Engineer: The target is immunity protein Imm1 from a Clostridiaceae bacterium, and the binder is a 66-residue minibinder.
Target sequence: MKKMIFDHFGGTDTCSTPEEAEKVFSCTVNGVNSFWISDGQHPVLSILVKDELAYAILFPDEGSAGIQAYADEPPEGDSTVFYINTPAEEIAICNEYVIPKPVAKQIMLEFMETQSLPDFLEWEEL
Starting binder, our first baseline: KIRKRKESGDLTEEEKEELVSIIIWALFKHLRFLLRRNGGKITEEVIEEMIEIIKNMIEKIIEILQ

Backbone model:
């Protein structure tokens, strides 16, 4: 498995195994985190986490607006608040793109293997 | 399978605001990442790349808001 860099609220971690990645991915600050995952260059996978909910977006290159994951079964309501640059800086994400945290974990693990979009769910280019 | 986002005419005002917020966030993340990859050095080439990123992302924002 390729060595990947995880930038998040807790700092910067380097992960070389699924076990290391799962441990870092479970880290939160009051239930929230914002992950920027790469090998030091694009493509980059970003995952926002709040409790058992997540948002996943892949940036294939440095000028990309991103490719975000669709939810198969979105939560009730219109939007969910996540946190981006600090645990206090909010962003509202339309629930159509809000996925369960375990689904985001699977996306992360497959990205570490392939550095591409996992095929098990639908994606939308912004 | 990758599909394109909804056209601006099919987006609510709230959806537009949320999309623009994502793109602004992504813009700053791309710029920060570019600087980090270059060891914090701001060469003429880094400036050219930053300008191109900013231009592309602003064009996307304008498309969403029209």
């Amino acid at each position: 498995m390729k060595k990947m860099i995880f930038d998040h609220f807790g700092g910067t971690d380097t992960c070389s195994t699924p076990e290391e990645a799962e441990k870092v991915f479970s880290c939160t600050v009051n239930g929230v985190n914002s992950f920027w995952i790469s090998d030091g260059q694009h493509p980059v996978l970003s995952i926002l986490v709040k409790d058992e909910l997540a948002y996943a977006i892949l940036f294939p290159d440095e000028g990309s607006a991103g490719i975000q994951a669709y939810a198969d079964e979105p939560p009730e309501g219109d939007s969910t608040v996540f946190y981006i640059n600090t645990p206090a800086e909010e962003i509202a994400i339309c629930n159509e793109y809000v996925i369960p945290k375990p689904v985001a974990k699977q996306i992360m693990l497959e990205f570490m293997e392939t550095q591409s979009l996992p095929d098990f769910l639908e994606w939308e280019e912004l | 399978k990758i599909r394109k986002r909804k056209e601006s005419g099919d987006l609510t005002e709230e959806e537009k605001e949320e999309l623009v917020s994502i793109i602004i966030w992504a813009l700053f993340k791309h710029l920060r990442f570019l600087l980090r990859r270059n060891g914090g050095k701001i060469t003429e080439e880094v400036i050219e790349e930053m300008i191109e990123i900013i231009k592309n992302m602003i064009e996307k924002i304008i498309e969403i808001l029209q």
Structures and binding outcomes alike are computer estimates from modelled interfaces; nothing here has been measured.

Engineer: The first mutant is K4R + I53Y. Binder Lys4, on the edge strand, forms a salt bridge with target Glu125, and binder Ile53, on helix 2, packs against target Glu62. What happens?

Analyst: Predicted affinity decreases sharply, so the baseline stays. Arg4 only grazes target Glu124 and Glu125. Tyr53 covers target Glu62 and Gly63 and hydrogen-bonds to the backbone of Ser64, but binder His30 loses its contacts with those same target residues. The lost salt bridge probably hurts, though the two mutations can't be separated.

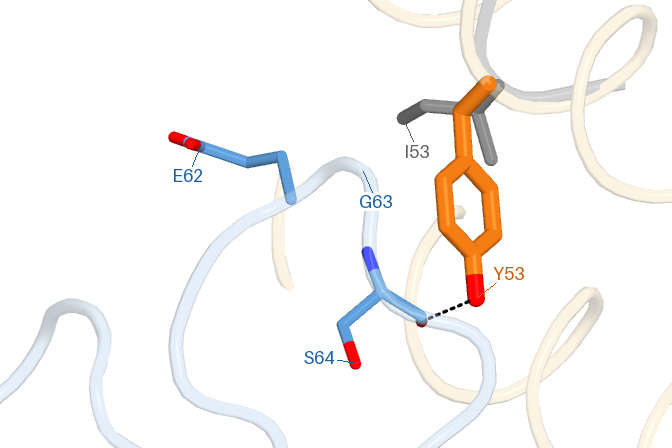
Close-up of I53Y, with the old side chain in gray, the new one in orange and target residues Glu62, Gly63 and Ser64 in blue. Dashes in these pictures mark polar contacts in a single prediction; the text follows the consensus of the predictions, so the two can differ.

Engineer: Next is I23L + R37N + I53V. On helix 1, binder Ile23 packs on target Ala65 and Arg37 forms a salt bridge with target Glu62; Ile53 rests on Glu62 too.

Analyst: This one is predicted to be tolerated, with no real change, and the baseline is kept. Leu23 still packs on target Ala65, and Val53 touches target Glu62 and Gly63. Asn37 gives up the salt bridge but hydrogen-bonds to the backbone of target Gly40. One polar contact may be standing in for another.

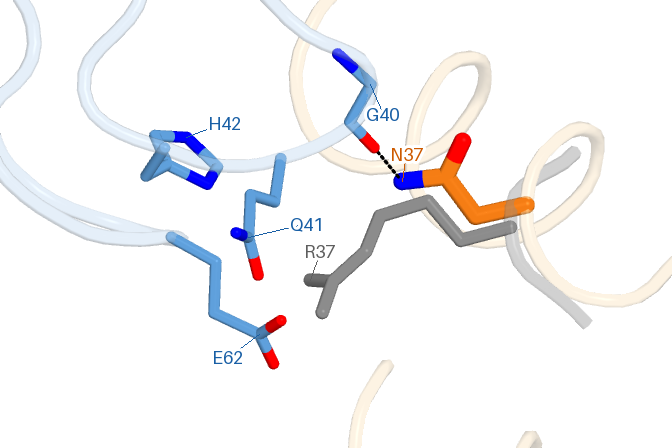
Close-up of R37N beside target residues Gly40, Gln41, His42 and Glu62.

Engineer: Now F33R + R37K. Binder Phe33, on helix 1, packs against target Trp36, Gly40, Gln41, His42 and Val44, while Arg37 holds its salt bridge with Glu62.

Analyst: The modelled interaction gets weaker, and the mutant is dropped. Lys37 keeps the salt bridge with target Glu62, and Arg33 adds a second one. But Arg33 packs only on target His42, and binder Arg36 loses its salt bridge with target Asp7. Trading a large nonpolar ring for a charged chain probably costs more than the new charge pair returns.

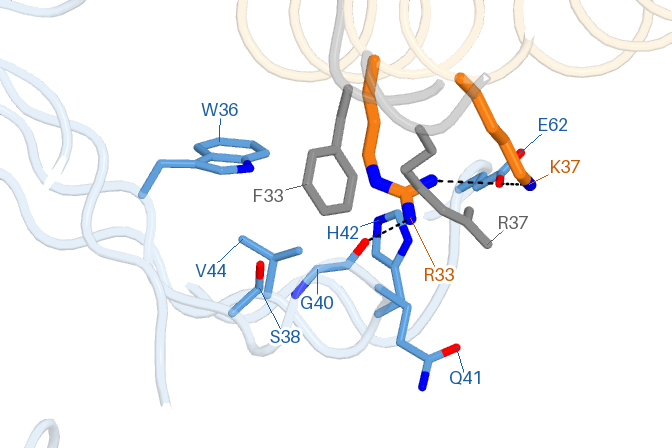
Close-up of F33R and R37K beside target residues Trp36, Ser38, Gly40, Gln41, His42, Val44 and Glu62.

Engineer: K4Y + L34Q goes back to the strand. Lys4 has its salt bridge with target Glu125; binder Leu34, on helix 1, makes only slight contact with target Glu62.

Analyst: The pair is predicted to be severely damaging, and the baseline stands. Tyr4 packs on target Glu125 but cannot pair with its charge, and Gln34 touches as little as Leu34 did. Losing the positive charge at position 4 is the likelier cause.

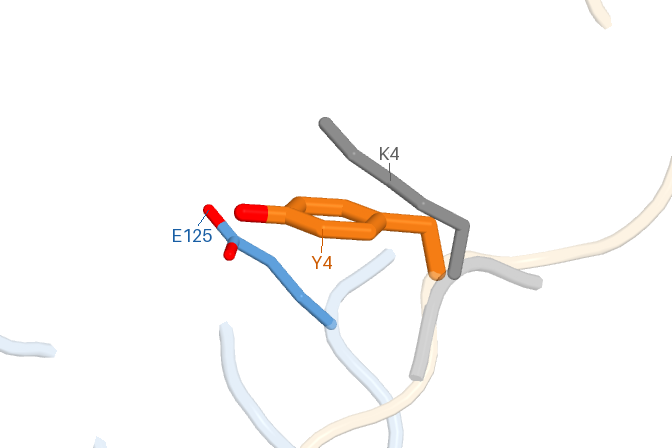
Close-up of K4Y beside target residue Glu125.

Engineer: What about H30Q + R37K? Binder His30, on helix 1, hydrogen-bonds to target His42 and to the backbone of Glu62 and Ser64, and packs on target His42, Phe59 and Glu62. Arg37 is salt-bridged to Glu62.

Analyst: The mutant is predicted to bind better, so both mutations carry forward into a new baseline. Gln30 keeps the hydrogen bond to target His42, reaches the backbone of Asp61 and Ser64, and still packs on Phe59 and Glu62. Lys37 makes only light contact in this model. An uncharged polar chain seems to suit this patch, but the contacts alone don't account for the gain.

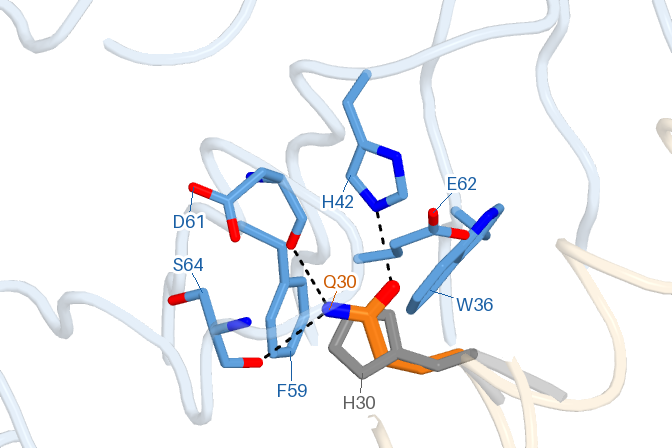
Close-up of H30Q beside target residues Trp36, His42, Phe59, Asp61, Glu62 and Ser64.

Engineer: On that baseline, R5F + M57H. Binder Arg5, in a loop, packs on target Glu124 and Leu126 and pairs backbone to backbone with Glu125. Binder Met57, on helix 2, packs on target Ser64 and Ala65.

Analyst: The modelled interface deteriorates, and the baseline doesn't move. Phe5 preserves every listed contact of Arg5, while His57 packs on target Ala65 and hydrogen-bonds to the backbone of Ser64. A plausible reason is charge: phenylalanine offers nothing positive to the target's Glu124 and Glu125.

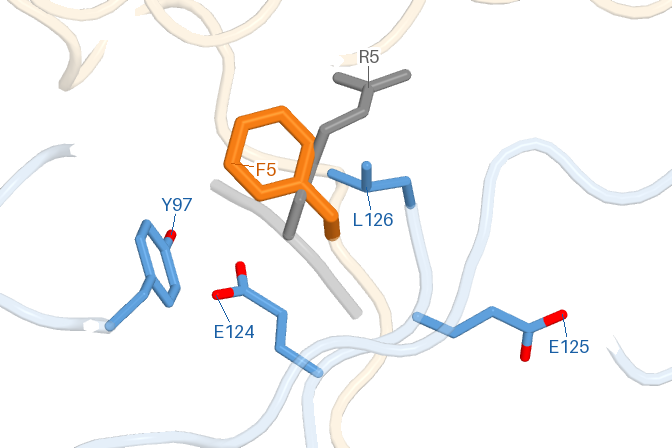
Close-up of R5F beside target residues Tyr97, Glu124, Glu125 and Leu126.

Engineer: K6E + Q30H + M57F is next. Binder Lys6, in a loop, forms a salt bridge with target Glu96. Gln30 has the polar contacts just described, and Met57 sits on target Ser64 and Ala65.

Analyst: Predicted binding becomes far worse, and none of the three is kept. Glu6 has no steady contact with the target. His30 regains packing on target His42 but loses the bond to the Asp61 backbone, and Phe57 spreads over target Gly63, Ser64 and Ala65. Putting a negative charge near target Glu96 is a likely problem, though the blame can't be assigned among three mutations.

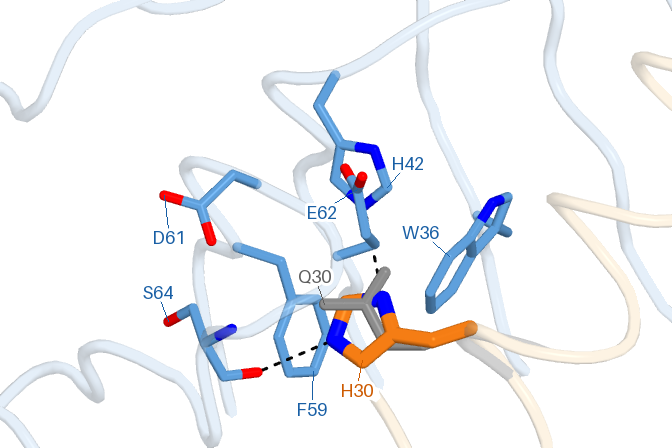
Close-up of Q30H beside target residues Trp36, His42, Phe59, Asp61, Glu62 and Ser64.

Engineer: Then R5H + F33Y + N56H. Arg5 and Phe33 have the contacts already given; binder Asn56, on helix 2, makes slight contact with target Gly63.

Analyst: Predicted affinity drops by a large margin, leaving the baseline in place. Yet His5 keeps its predecessor's contacts, Tyr33 keeps most of its packing and adds hydrogen bonds to target Ser38 and to the backbone of Gly40 and Gln41, and His56 bonds to the backbone of Gly63. The contacts don't explain this result.

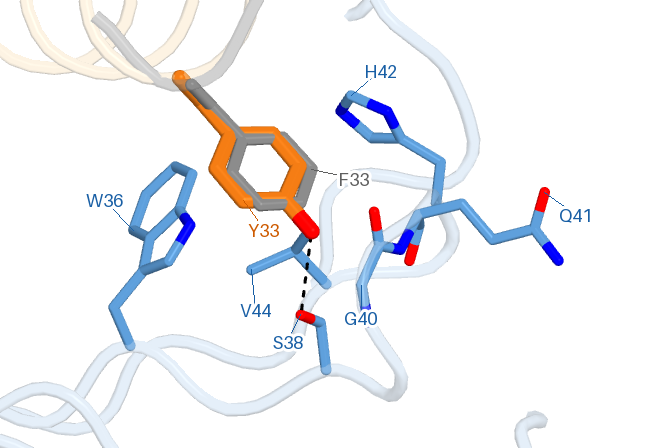
Close-up of F33Y beside target residues Trp36, Ser38, Gly40, Gln41, His42 and Val44.

Engineer: R5Q + K29H? Arg5 lies along target Glu124 and Leu126, and binder Lys29, on helix 1, packs on target Trp36.

Analyst: The modelled interaction gets much weaker, so the baseline holds. Gln5 keeps the backbone pairing with target Glu125 and the packing on Leu126, but leaves Glu124. His29 remains on target Trp36, while binder Phe33 loses its contact there. The missing positive charge at position 5 may matter, but K29H could contribute.

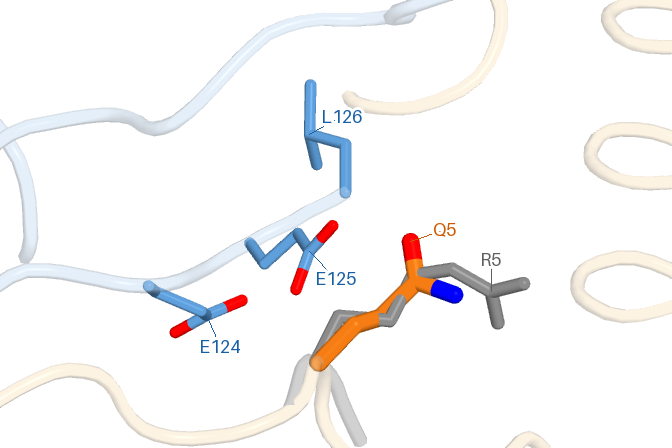
Close-up of R5Q beside target residues Glu124, Glu125 and Leu126.

Engineer: K1H + N56Q touches the binder's first residue, Lys1, which pairs backbone to backbone with target Trp123, and Asn56, which is barely in contact with Gly63.

Analyst: Predicted affinity hardly changes, and the baseline is retained. His1 makes the same backbone pairing, and Gln56 now packs on target Gly63. At position 1 the listed contact doesn't involve the side chain, which may be why the swap is neutral.

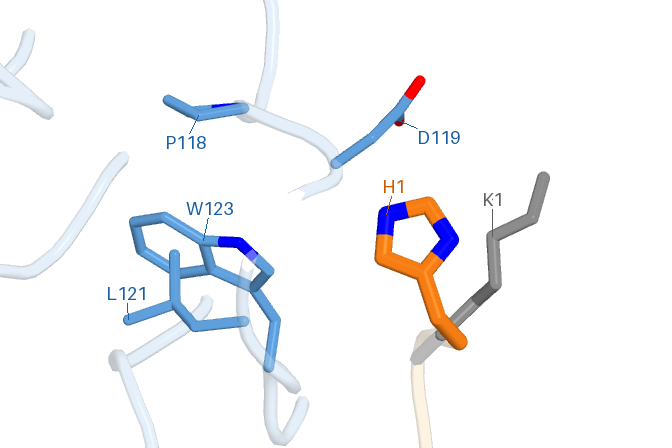
Close-up of K1H beside target residues Pro118, Asp119, Leu121 and Trp123.

Engineer: I22V + Q30N shortens two helix 1 side chains. Binder Ile22 packs on target Ile93, and Gln30 bonds to target His42 and to the backbone of Asp61 and Ser64.

Analyst: The mutant is predicted to bind worse and goes no further. Val22 only brushes target residues including Ile91 and Ile93. Asn30 keeps its bonds to target His42 and the Ser64 backbone, but loses the Asp61 bond and the packing on Phe59. Asparagine is shorter, which may explain the lost reach.

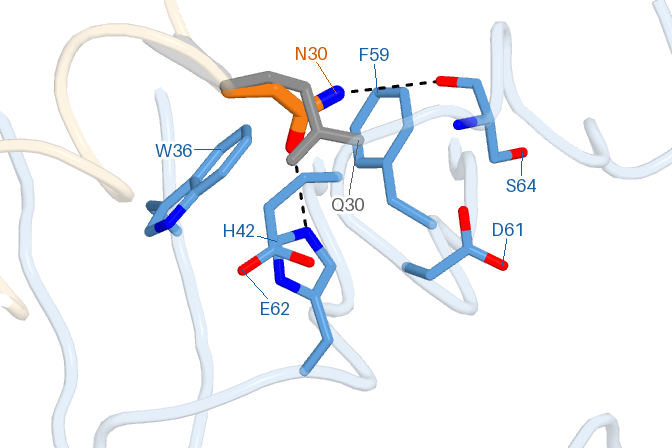
Close-up of Q30N beside target residues Trp36, His42, Phe59, Asp61, Glu62 and Ser64.

Engineer: R5F returns with a new partner, E45D. Arg5's contacts are as before; binder Glu45, on helix 2, has no steady contact with the target.

Analyst: Again the modelled interface deteriorates, and the baseline stays. Phe5 keeps the backbone pairing with target Glu125 and sits on Leu126, but no longer on Glu124. Asp45 remains free of the target. The loss of positive charge beside target acids is again the simplest reading.

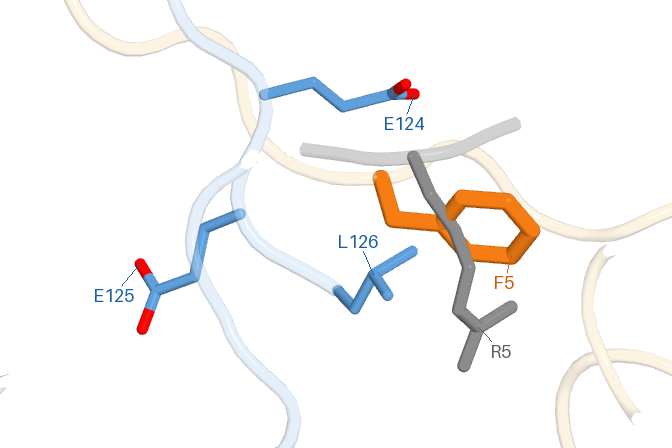
Close-up of R5F beside target residues Glu124, Glu125 and Leu126.

Engineer: L34V + K37S + I53L changes three residues around target Glu62. Leu34 and Lys37 touch it lightly, and Ile53 packs on it.

Analyst: This is predicted to be highly damaging, and all three are discarded. Ser37 hydrogen-bonds to the backbone of target Gly40, Leu53 shifts to Gly63, and Val34 still does little. Binder Gln30 also loses its packing on target Glu62 and its bond to the Asp61 backbone. Serine removes a positive charge near Glu62, a possible cause among several.

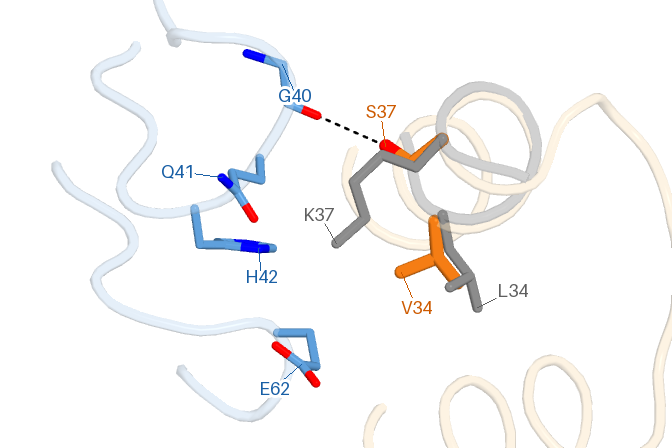
Close-up of K37S and L34V beside target residues Gly40, Gln41, His42 and Glu62.

Engineer: And R5T + L34E? Arg5 neighbors target Glu124 and Glu125, and Leu34 neighbors target Glu62.

Analyst: Predicted affinity falls steeply, and the baseline survives. Thr5 hydrogen-bonds to target Glu124 and to the backbone of Glu125, and keeps the backbone pairing. Glu34 packs on target Glu62 with like charges close together. Both mutations make the binder more negative near target acids, a probable penalty.

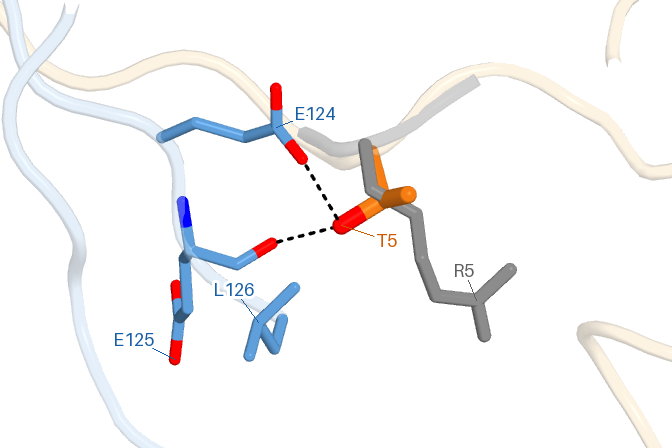
Close-up of R5T beside target residues Glu124, Glu125 and Leu126.

Engineer: E18D + R36Y, both on helix 1. Binder Glu18 hydrogen-bonds to target Ser79 and the Cys94 backbone and packs on Ala92; Arg36 makes marginal contact with target Asp7 in this baseline's model.

Analyst: The change is predicted to be neutral, so the baseline remains. Asp18 packs on target Ala92 and Cys94 without either hydrogen bond, and Tyr36 makes only faint contact with Ile5 and Gly40. Binder Lys37 gains a hydrogen bond to target His42, which may offset part of the loss.

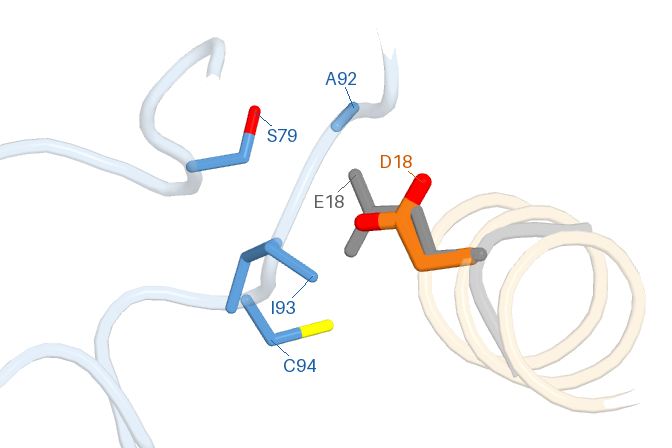
Close-up of E18D beside target residues Ser79, Ala92, Ile93 and Cys94.

Engineer: Consider I22V + E49R + M57H. Ile22 packs on target Ile93, binder Glu49, on helix 2, sits near target Glu62 with the same charge, and Met57 covers target Ser64 and Ala65.

Analyst: The combination is predicted to be advantageous, and all three mutations enter the new baseline. Arg49 forms a salt bridge with target Glu62, Val22 touches its neighbors lightly, and His57 packs on target Ala65. Turning a repulsion into an attraction is the most readable gain, though no mutant isolates it.

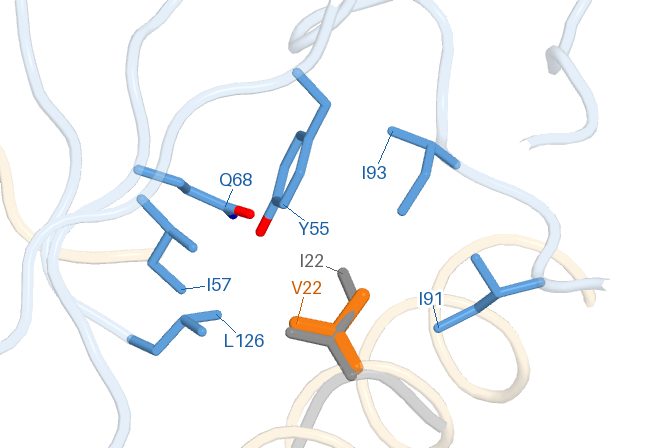
Close-up of I22V beside target residues Tyr55, Ile57, Gln68, Ile91, Ile93 and Leu126.

Engineer: From there, I2V + R36K + H57A. Binder Ile2, on the strand, packs on target Ile67 and Leu117, Arg36 forms a salt bridge with target Asp7, and His57 rests on Ala65.

Analyst: Predicted binding is essentially unchanged, and the baseline is kept. Val2 touches more lightly, Lys36 preserves the salt bridge with target Asp7, and Ala57 lets go of the target while binder Lys60 packs on Ala65. Keeping the positive charge at position 36 may help explain the tolerance.

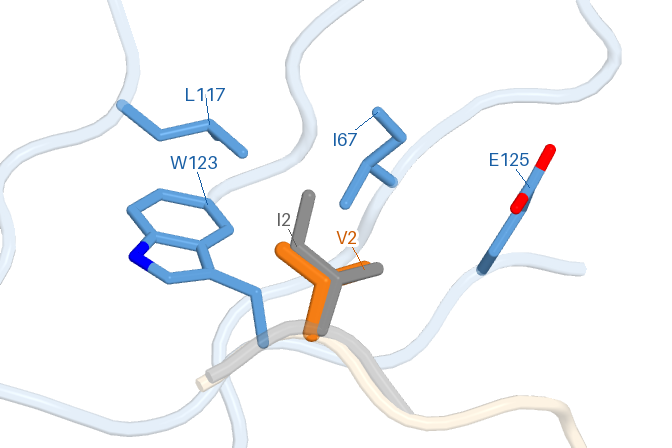
Close-up of I2V beside target residues Ile67, Leu117, Trp123 and Glu125.

Engineer: E14L + A26F + L34Y adds bulk on helix 1. Binder Glu14 lies near target Asp78 with like charge, Ala26 packs on target Phe59, and Leu34 scarcely meets Glu62.

Analyst: All that extra contact leaves predicted affinity about level, and the baseline stays. Leu14 packs on target Asp78, Tyr34 on Glu62, and Phe26 on six residues including Trp36, Tyr55 and Phe59. Binder Trp25, however, loses target Leu48 and Ile57. The larger ring may be crowding its neighbor, cancelling the gain.

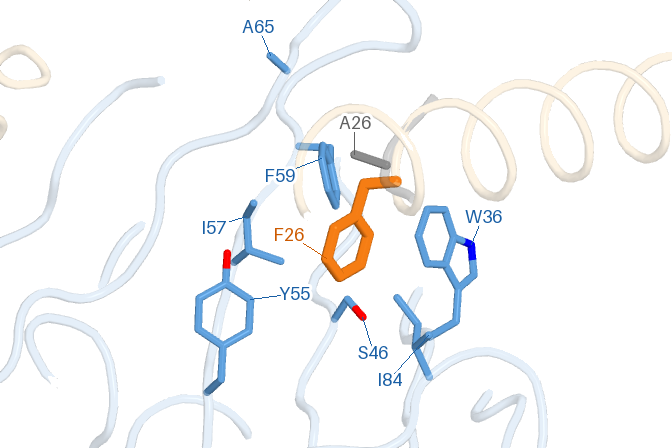
Close-up of A26F beside target residues Trp36, Ser46, Tyr55, Ile57, Phe59, Ala65 and Ile84.

Engineer: K29I + F33M + R36E? Lys29 packs on target Trp36, Phe33 fills the surface from Trp36 to Val44, and Arg36 is salt-bridged to Asp7.

Analyst: Predicted affinity decreases, and the mutant is rejected. Ile29 packs on target Trp36 and Phe59, but Met33 keeps only His42 and Val44, and Glu36 has no steady contact. Lost aromatic packing and a lost salt bridge are both plausible causes.

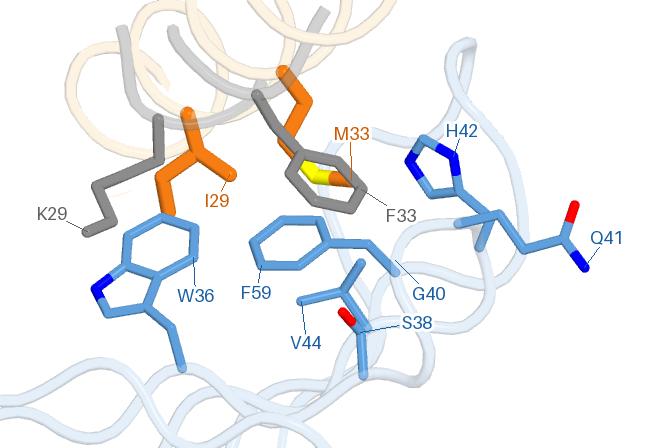
Close-up of F33M and K29I beside target residues Trp36, Ser38, Gly40, Gln41, His42, Val44 and Phe59.

Engineer: Which design is the overall best?

Analyst: It is the baseline carrying H30Q + R37K and I22V + E49R + M57H, which is predicted to bind better than the starting design.
Final binder: KIRKRKESGDLTEEEKEELVSVIIWALFKQLRFLLRKNGGKITEEVIERMIEIIKNHIEKIIEILQ

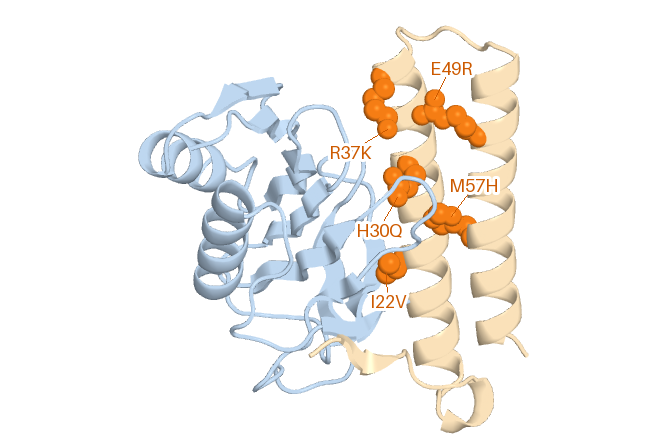
The whole final complex, target in pale blue and binder in pale orange, with the side chains that differ from the start as orange spheres.

Engineer: What does this target want from a binder?

Analyst: The predictions favor positive charge facing the target's acids. Binder Lys4 and Arg5 serve Glu124 and Glu125: every replacement tried at either position sits in a worse mutant, always with a partner mutation. Lys6 faces Glu96, Arg36 faces Asp7, and Lys37 and Arg49 face Glu62. Position 36 also tolerates lysine, and tyrosine in an earlier baseline.

Position 33 favors phenylalanine against target Trp36, His42 and Val44; arginine, tyrosine and methionine all appear in worse mutants. Position 30 favors glutamine, a polar chain long enough to reach target His42 and the backbone of Asp61 and Ser64.

Positions 1, 2 and 18 look forgiving in the combinations tried, as does position 57 with histidine or alanine. More contact is not a reliable guide: A26F and F33Y both add it without a predicted gain. Above all, avoid new negative charge near the target's acids. K6E, L34E and R36E each appear in a worse mutant, though never alone.